# Nanobody mutations against a DUF6894 domain-containing protein

The target, from Alphaproteobacteria: MAYTLMPLFFFNVFNDAVTMDDEGAELVDAQAARAHAVKNARSLAAECVLHGYFIASNRIEIEDENRVVVDTVRFDEAVDLRP

The starting nanobody, numbered sequentially along its chain: EVQLVESGGGLVQPGGSLRLSCAASGFTSDFYSMAWFRQAPGKEREGVSGIGSSGRRIYYADSVKGRFTISSDNAKNTVYLQMNSLRPEDTAVYYCARAFLYARGLLDPEEYAYWGKGTLVTVSS

Structure prediction before any mutation:
């Protein structure tokens, strides 16, 4: 007996390297996937800040289950930079 | 201040069971892998089992397949290793490890940035 399946999304990290997500996460829709990417971009950015830097153009690419890029979250989109 | 703390090690007879726990604290990212490694006296450290953050990606060393089960409880930030049908060859210090970001090889120790202090498992008749 099958439950309703949530779509699978993959979160590839582009910083000083490219780290591909081989596992994926099941999320209700693309908006949930973007929120997940924003949360984790903030976590990764916080680690950079602890080491004294922030690279605005680092990003997370979100792929659907067919490995098609459906969204991209830059660290300077995830973190609200204020003067 | 990130931390990994293993527990559940001890002395057990061959054929017995133990469950190891690894409590993680201070980590905020969902983009990680975790694994158990072990080192017996006079031997090199070896990978036992690894798991991705969502529990979908799991791997076992051939020597433990069918006897050991890795699992996670994300609500408790804890990874478990259920060890059944234990053998004297399983005697070792068991270490919990966590990658900074996704590990390419789940049992590759060079992929892991954070390590616990280990818990001793002794299987003796």
């Amino acid at each position: 007996m099958a439950y309703t399946l949530m779509p699978l999304f993959f979160f590839n990290v582009f910083n000083d390297a490219v780290t591909m997500d081989d596992e994926g996460a099941e999320l209700v829709d693309a908006q949930a996937a973007r929120a997940h990417a924003v949360k984790n971009a903030r976590s990764l950015a916080a680690e950079c800040v602890l080491h004294g830097y922030f690279i605005a153009s680092n990003r997370i690419e979100i792929e659907d289950e067919n490995r098609v890029v459906v969204d991209t979250v830059r660290f300077d989109e995830a973190v609200d930079l204020r003067p | 201040e990130v931390q990994l703390v293993e527990s559940g090690g001890g002395l057990v007879q061959p054929g017995g069971s133990l469950r190891l726990s690894c409590a993680a604290s201070g980590f905020t990212s969902d983009f990680y892998s975790m694994a158990w490694f072990r080192q017996a006296p006079g031997k090199e450290r070896e990978g036992v089992s690894g798991i991705g953050s969502s529990g979908r990606r799991i791997y076992y060393a051939d020597s433990v397949k069918g006897r050991f089960t890795i699992s996670s409880d994300n609500a408790k930030n804890t990874v478990y290793l259920q060890m059944n049908s234990l053998r004297p060859e399983d005697t070792a210090v068991y270490y919990c490890a966590r990658a900074f970001l996704y590990a390419r090889g789940l049992l590759d120790p060079e992929e892991y940035a954070y390590w616990g202090k280990g818990t001793l498992v002794t299987v003796s008749s």

All structures and binding outcomes here are computed, not measured.

## 1. Does phenylalanine in place of the binder's Leu101 strengthen predicted binding?

No, it is predicted to be far weaker than for the reference, the best design so far. Leu101 in CDR3 rests against the target's Val13 and Thr19. The variant cannot be placed reliably, perhaps because the ring is too bulky there.

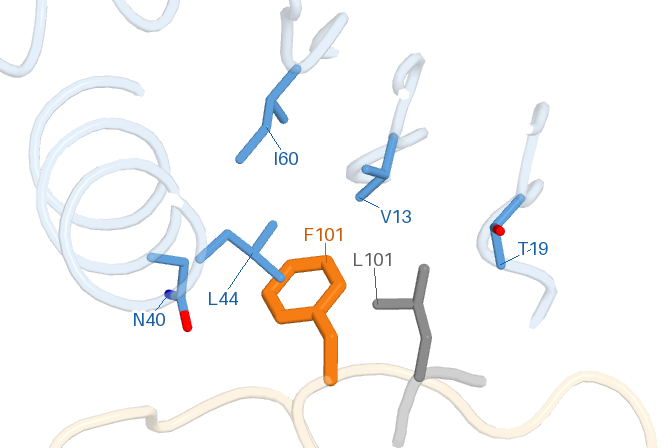
Phenylalanine (orange) in place of Leu101 (gray), with target residues (blue) including Val13 and Thr19. Dashes in these pictures mark polar contacts in a single prediction; the description keeps to bonds found in a majority of the models.

## 2. What's the verdict on aspartate in place of the binder's Ser29?

Unfavorable: predicted binding is weaker. Either residue at this CDR1 position only grazes the target's Asn40 and Ser43, so the contacts don't explain the loss.

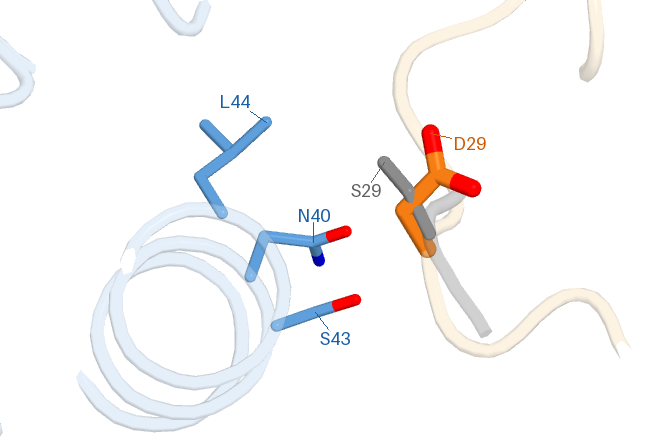
Aspartate in place of Ser29, near the target's Asn40 and Ser43.

## 3. Would alanine in place of the binder's Ser54 be an upgrade?

Yes, a predicted upgrade, and it becomes the reference. This CDR2 position keeps its backbone hydrogen bond and packing with the target's Glu23, while serine's other bonds to Glu23 and Gly24 disappear. Those may not have repaid the cost of stripping water from the hydroxyl.

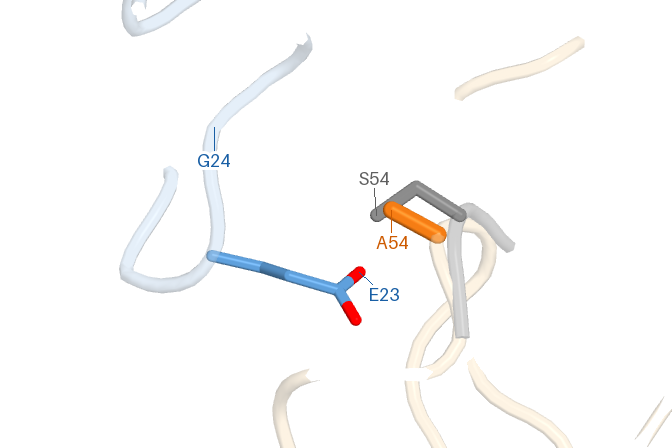
Alanine in place of Ser54, with the target's Glu23 and Gly24.

## 4. True or false: a binder with serine in place of Phe31, asparagine in place of Arg56 and methionine in place of Phe100 is predicted to bind less tightly than the reference?

True, far less tightly, and no dependable complex emerges. In the reference, Phe31 (CDR1) meets the target's Phe11, Val13, Asn40 and Ile60, Arg56 (CDR2) bonds to Glu23 and Gly24, and Phe100 (CDR3) covers Leu44 and Glu47. This variant cannot separate the mutations' effects.

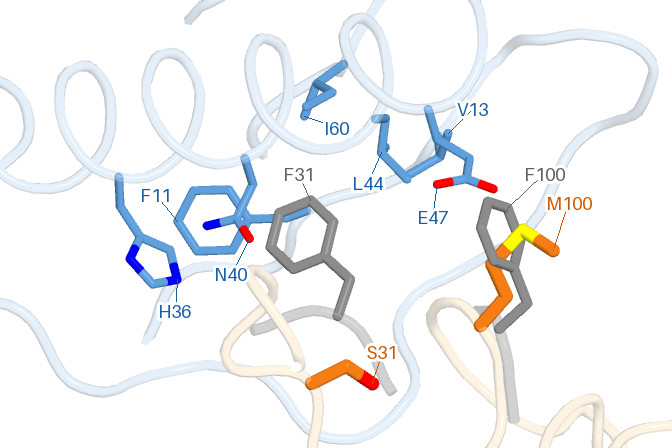
Serine in place of Phe31 and methionine in place of Phe100, overlaid on the earlier pose near the target's Phe11, Val13, Leu44 and Glu47.

## 5. Does isoleucine in place of the binder's Arg56 strengthen predicted binding?

No, it weakens it greatly. Isoleucine retains the backbone bond and packing with the target's Glu23, but loses arginine's hydrogen bonds to the backbone of Glu23 and Gly24. This loop seems to need a long side chain that donates hydrogen bonds.

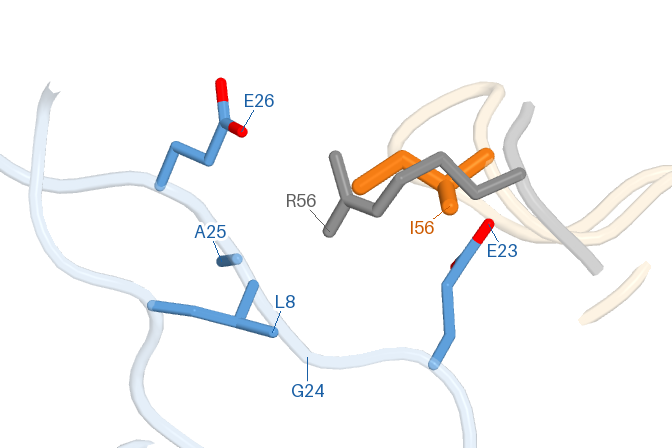
Isoleucine in place of Arg56, with the target's Glu23 and Gly24.

## 6. What's the verdict on tyrosine in place of the binder's Phe31?

Very unfavorable: predicted binding is much weaker, with no trustworthy pose. Tyrosine adds only a hydroxyl, which may find neither room nor a partner among the target's nonpolar Phe11, Val13 and Ile60.

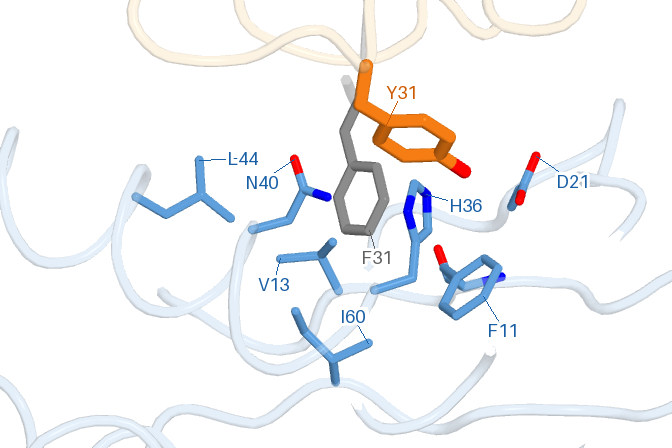
Tyrosine in place of Phe31, overlaid on the earlier pose near the target's Phe11, Val13 and Ile60.

## 7. Would proline in place of the binder's Arg56 be an upgrade?

No, a large predicted downgrade that leaves the pose uncertain. Proline lacks both arginine's reach and a backbone NH, so it probably cannot maintain the bonds to the target's Glu23 and Gly24.

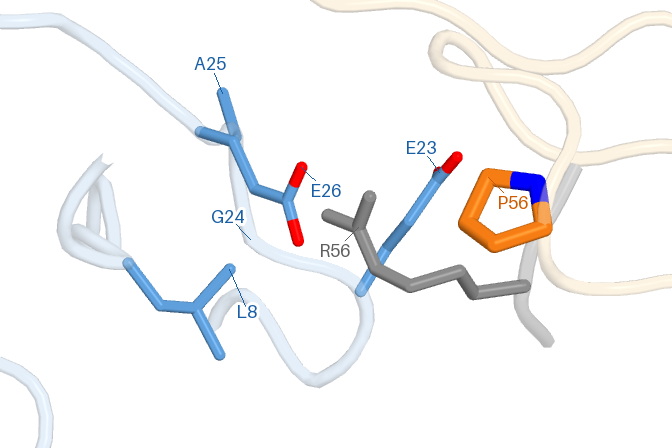
Proline in place of Arg56, with the target's Glu23 and Gly24.

## 8. True or false: serine in place of the binder's Phe31, alone, loosens predicted binding?

True, by a wide margin, and no convincing complex forms. Small, polar serine presumably leaves the target's patch around Phe11, Val13 and Ile60 uncovered. This mutation could by itself account for variant 4's result.

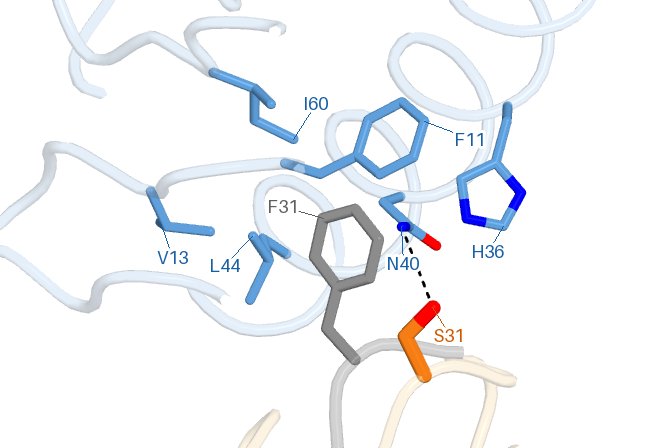
Serine in place of Phe31, with the target's Phe11, Val13 and Ile60.

## 9. Do tyrosine in place of Ser53 and isoleucine in place of Leu101 strengthen the binder's predicted hold?

No, it gets weaker. Tyr53 in CDR2 keeps serine's backbone bond to the target's Glu23, bonds to Asp21 and spreads over Glu23 to Ala25. Ile101 adds the target's Leu44 to Val13 and Thr19. Meanwhile, bonding to the target's Asn40 shifts from the binder's Asp30 to Ser29 and Phe31. The contacts give no clear reason for the decline.

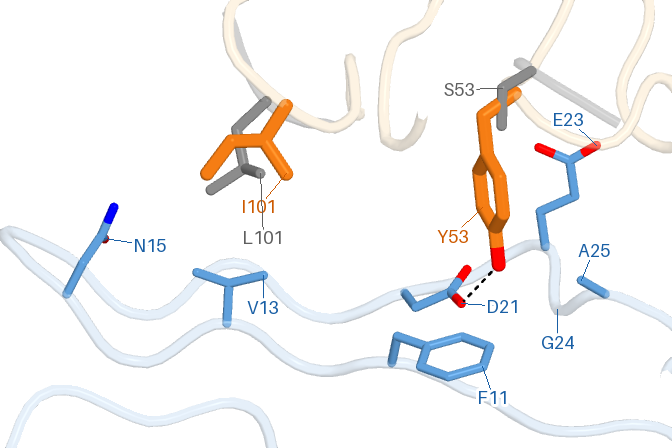
Tyrosine in place of Ser53 and isoleucine in place of Leu101, with the target's Val13, Asp21 and Glu23.

## 10. What's the verdict on histidine in place of the binder's Gly52?

Unfavorable: predicted binding is far weaker, and the binder finds no reliable position. Gly52 only brushes the target's Glu23, but a ring here might distort the neighboring CDR2 residues that hold it.

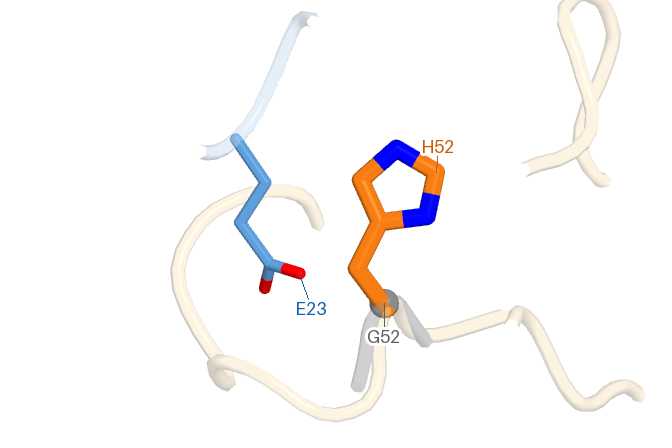
Histidine in place of Gly52, overlaid on the earlier pose beside the target's Glu23.

## 11. Suppose the binder had arginine in place of Ser29, leucine in place of Gly55 and arginine in place of Tyr102. Would that be an upgrade?

No, a steep predicted downgrade, without a credible pose. Ser29 is peripheral, but Gly55's backbone bonds to the target's Glu23. Tyr102 in CDR3 bonds to the target's Phe11 backbone and lies along Thr19, Met20 and Asp21. No single mutation can be blamed.

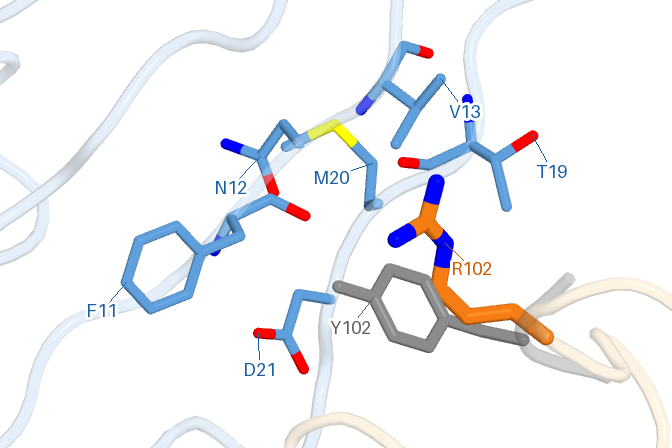
Arginine in place of Tyr102, overlaid on the earlier pose near the target's Phe11, Thr19, Met20 and Asp21.

## 12. True or false: valine in place of the binder's Leu101 loosens predicted binding?

False; it is roughly equal, and the reference stays. Shorter valine keeps the target's Val13 but loses Thr19, while the binder's Tyr114 gains a hydrogen bond to the target's Glu47. Shrinking this side chain seems easier than enlarging it.

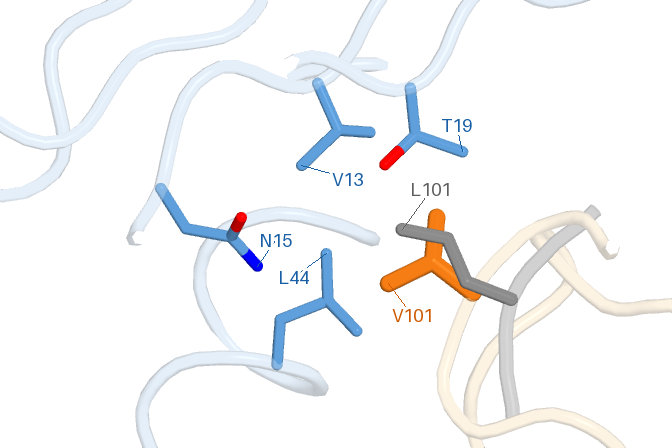
Valine in place of Leu101, with the target's Val13 and Thr19.

## 13. Does isoleucine in place of the binder's Phe31 strengthen predicted binding?

No, it falls sharply. Isoleucine touches and backbone-bonds to the target's Asn40 but misses Phe11, Val13 and Ile60. The binder's Asp30 loses contacts with Asn40, though its Ser29 and Tyr102 gain hydrogen bonds. In this reference, the phenyl ring's reach appears essential.

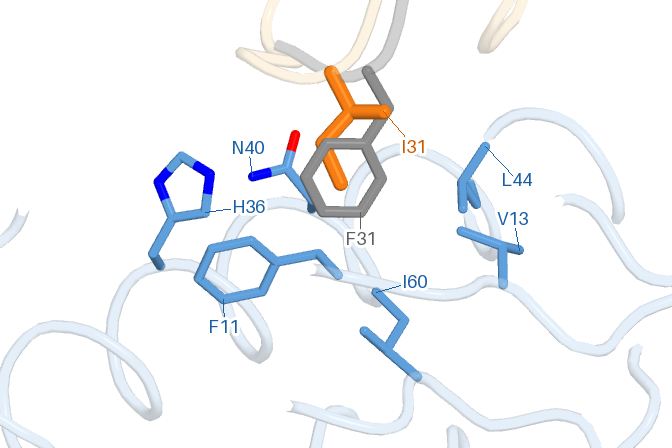
Isoleucine in place of Phe31, with the target's Phe11, Val13, Asn40 and Ile60.

## 14. What's the verdict on a binder with isoleucine in place of Asp30, asparagine in place of Ala54 and phenylalanine in place of Tyr102?

Unfavorable: predicted binding is much weaker and the pose unresolved. The mutations remove the charge behind Asp30's salt bridge to the target's Lys39, add bulk beside Glu23, and delete the hydroxyl that likely bonds to Phe11's backbone. Any could contribute.

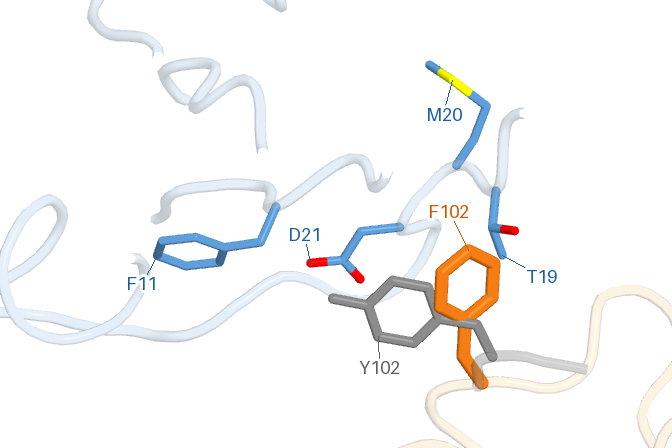
Phenylalanine in place of Tyr102, overlaid on the earlier pose near the target's Phe11, Thr19 and Asp21.

## 15. Would valine in place of Ala54 and tyrosine in place of Arg56 upgrade the binder?

No, they bring a large predicted downgrade and no settled complex. Both original residues hug the target's Glu23. Losing arginine may suffice, judging from variants 5 and 7, so valine's effect is unknown.

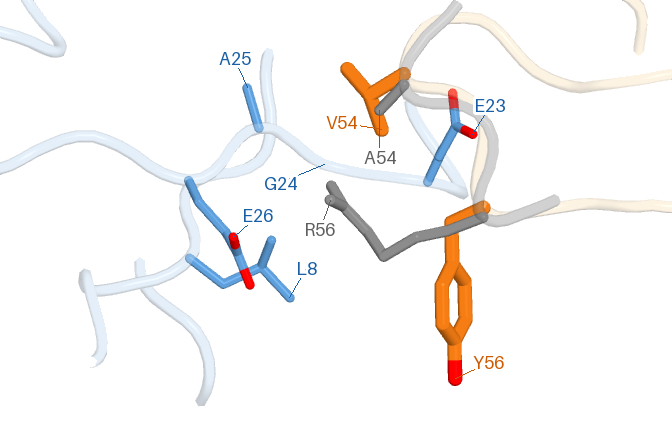
Valine in place of Ala54 and tyrosine in place of Arg56, overlaid on the earlier pose near the target's Glu23 and Gly24.

## 16. True or false: a binder with phenylalanine in place of Ser29 and tyrosine in place of Ser53 is predicted to bind less tightly than the reference?

False; it is predicted to bind more tightly and becomes the reference. Tyr53 again bonds to the target's Asp21 and covers Glu23 to Ala25, while Phe29 makes no lasting target contact.

CDR1's contacts also rearrange. The binder's Tyr32 gains the target's Ser43 and Leu44, its Thr28 loses a bond to Ser43, and its Asp30 loses the Lys39 salt bridge. Since Tyr53 also appeared in the weaker variant 9, the credit belongs to the pair.

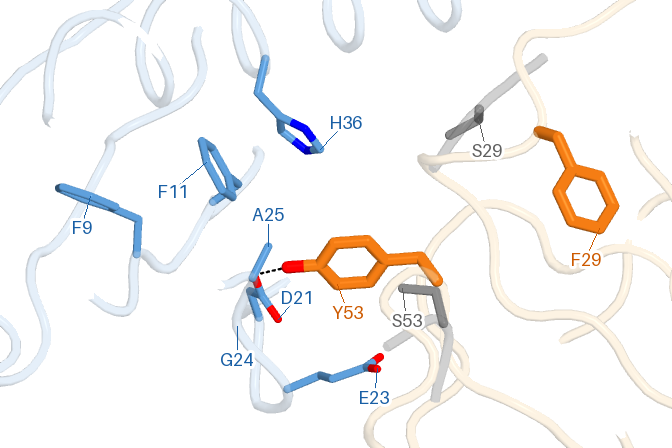
Phenylalanine in place of Ser29 and tyrosine in place of Ser53, with the target's Asp21, Glu23 and Ala25.

## 17. Does aspartate in place of the binder's Gly55 strengthen predicted binding?

No, it becomes far weaker, with no reliable placement. Gly55's backbone bonds to the target's Glu23. Aspartate may repel that glutamate or strain a turn that needs glycine.

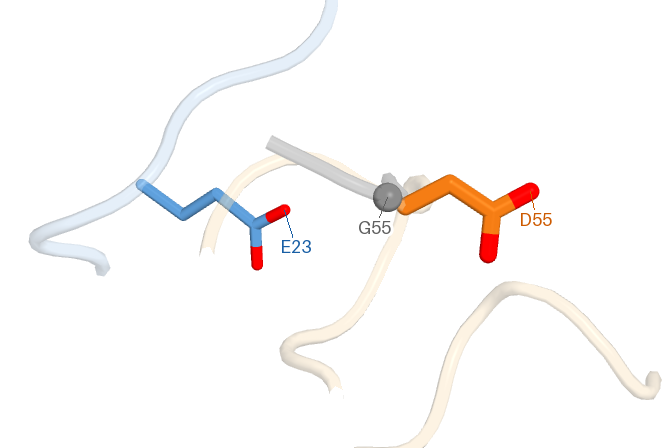
Aspartate in place of Gly55, overlaid on the earlier pose beside the target's Glu23.

## 18. What's the verdict on a binder with asparagine in place of Asp30, isoleucine in place of Phe31 and isoleucine in place of Leu101?

Favorable: predicted binding is stronger, and all three mutations enter the reference. Position 30 only skims the target's His36, before and after. Ile31 keeps His36 and Asn40 but drops Lys39 and Ser43, and Ile101 again adds Leu44. The binder's Tyr53 and Tyr102 gain hydrogen bonds to the target's Ala25 backbone and Asn40, respectively.

Why does Ile31 fare differently than in variant 13? Phe31 has already moved from the target's Phe11 patch to its helix, so the ring is probably dispensable now. The individual contributions remain unknown.

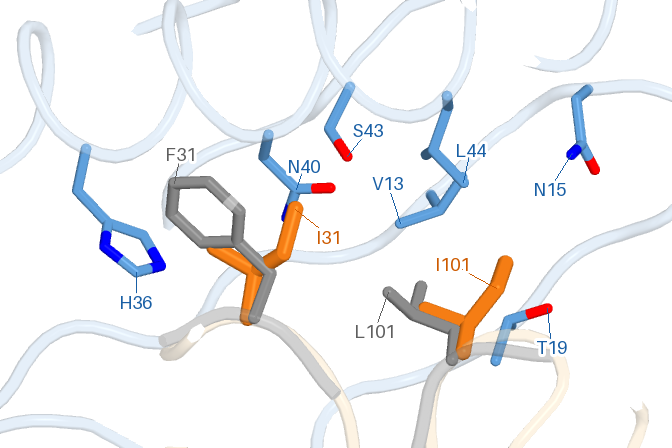
Isoleucine in place of both Phe31 and Leu101, with the target's Val13, His36, Asn40 and Leu44.

## 19. Would asparagine in place of Ala54 and threonine in place of Arg56 upgrade the binder?

No, the predicted downgrade is large and the pose doubtful. Ala54 nestles against the target's Glu23 and Ala25, while Arg56 touches Leu8 and bonds to Glu23 and Gly24. Threonine is probably too short to substitute, though asparagine may also crowd the loop.

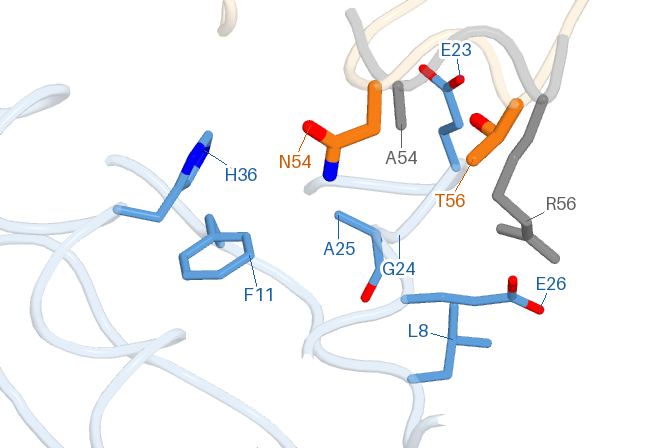
Asparagine in place of Ala54 and threonine in place of Arg56, overlaid on the earlier pose near the target's Leu8, Glu23 and Ala25.

## What does this target want from a binder?

The best design is variant 18, carrying Phe29, Asn30, Ile31, Tyr53, Ala54 and Ile101. Its interface is confidently modelled, and it is predicted to bind far better than the start.

Its sequence: EVQLVESGGGLVQPGGSLRLSCAASGFTFNIYSMAWFRQAPGKEREGVSGIGYAGRRIYYADSVKGRFTISSDNAKNTVYLQMNSLRPEDTAVYYCARAFIYARGLLDPEEYAYWGKGTLVTVSS

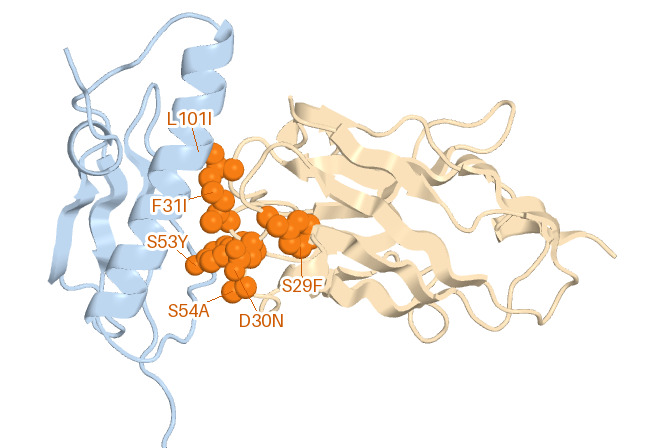
The final complex, with the target pale blue, the binder pale orange and the changed side chains as orange spheres.

The predictions favor a CDR2 whose backbone, from Tyr53 to Arg57, grips the target's Glu23. They favor small Ala54, glycines at 52 and 55, and the long hydrogen-bond donor Arg56. Tyr53, which helped alongside Phe29, extends the grip to the target's Asp21 and Ala25.

In CDR3, they favor a modest aliphatic residue at 101 against the target's Val13, Thr19 and Leu44. Tyr102 supplies a ring and hydrogen bonds nearby, though it was never mutated alone. Along the target's helix, the binder's Ile31 meets His36 and Asn40, while its Tyr32, Arg98 and Tyr114 offer polar partners to Glu47.

The predictions disfavor replacing Arg56, histidine at 52, aspartate at 29 or 55, and phenylalanine at 101. They also disfavor changing Phe31 while it fills the target's patch of Phe11, Val13 and Ile60, so that position must be judged against the current pose.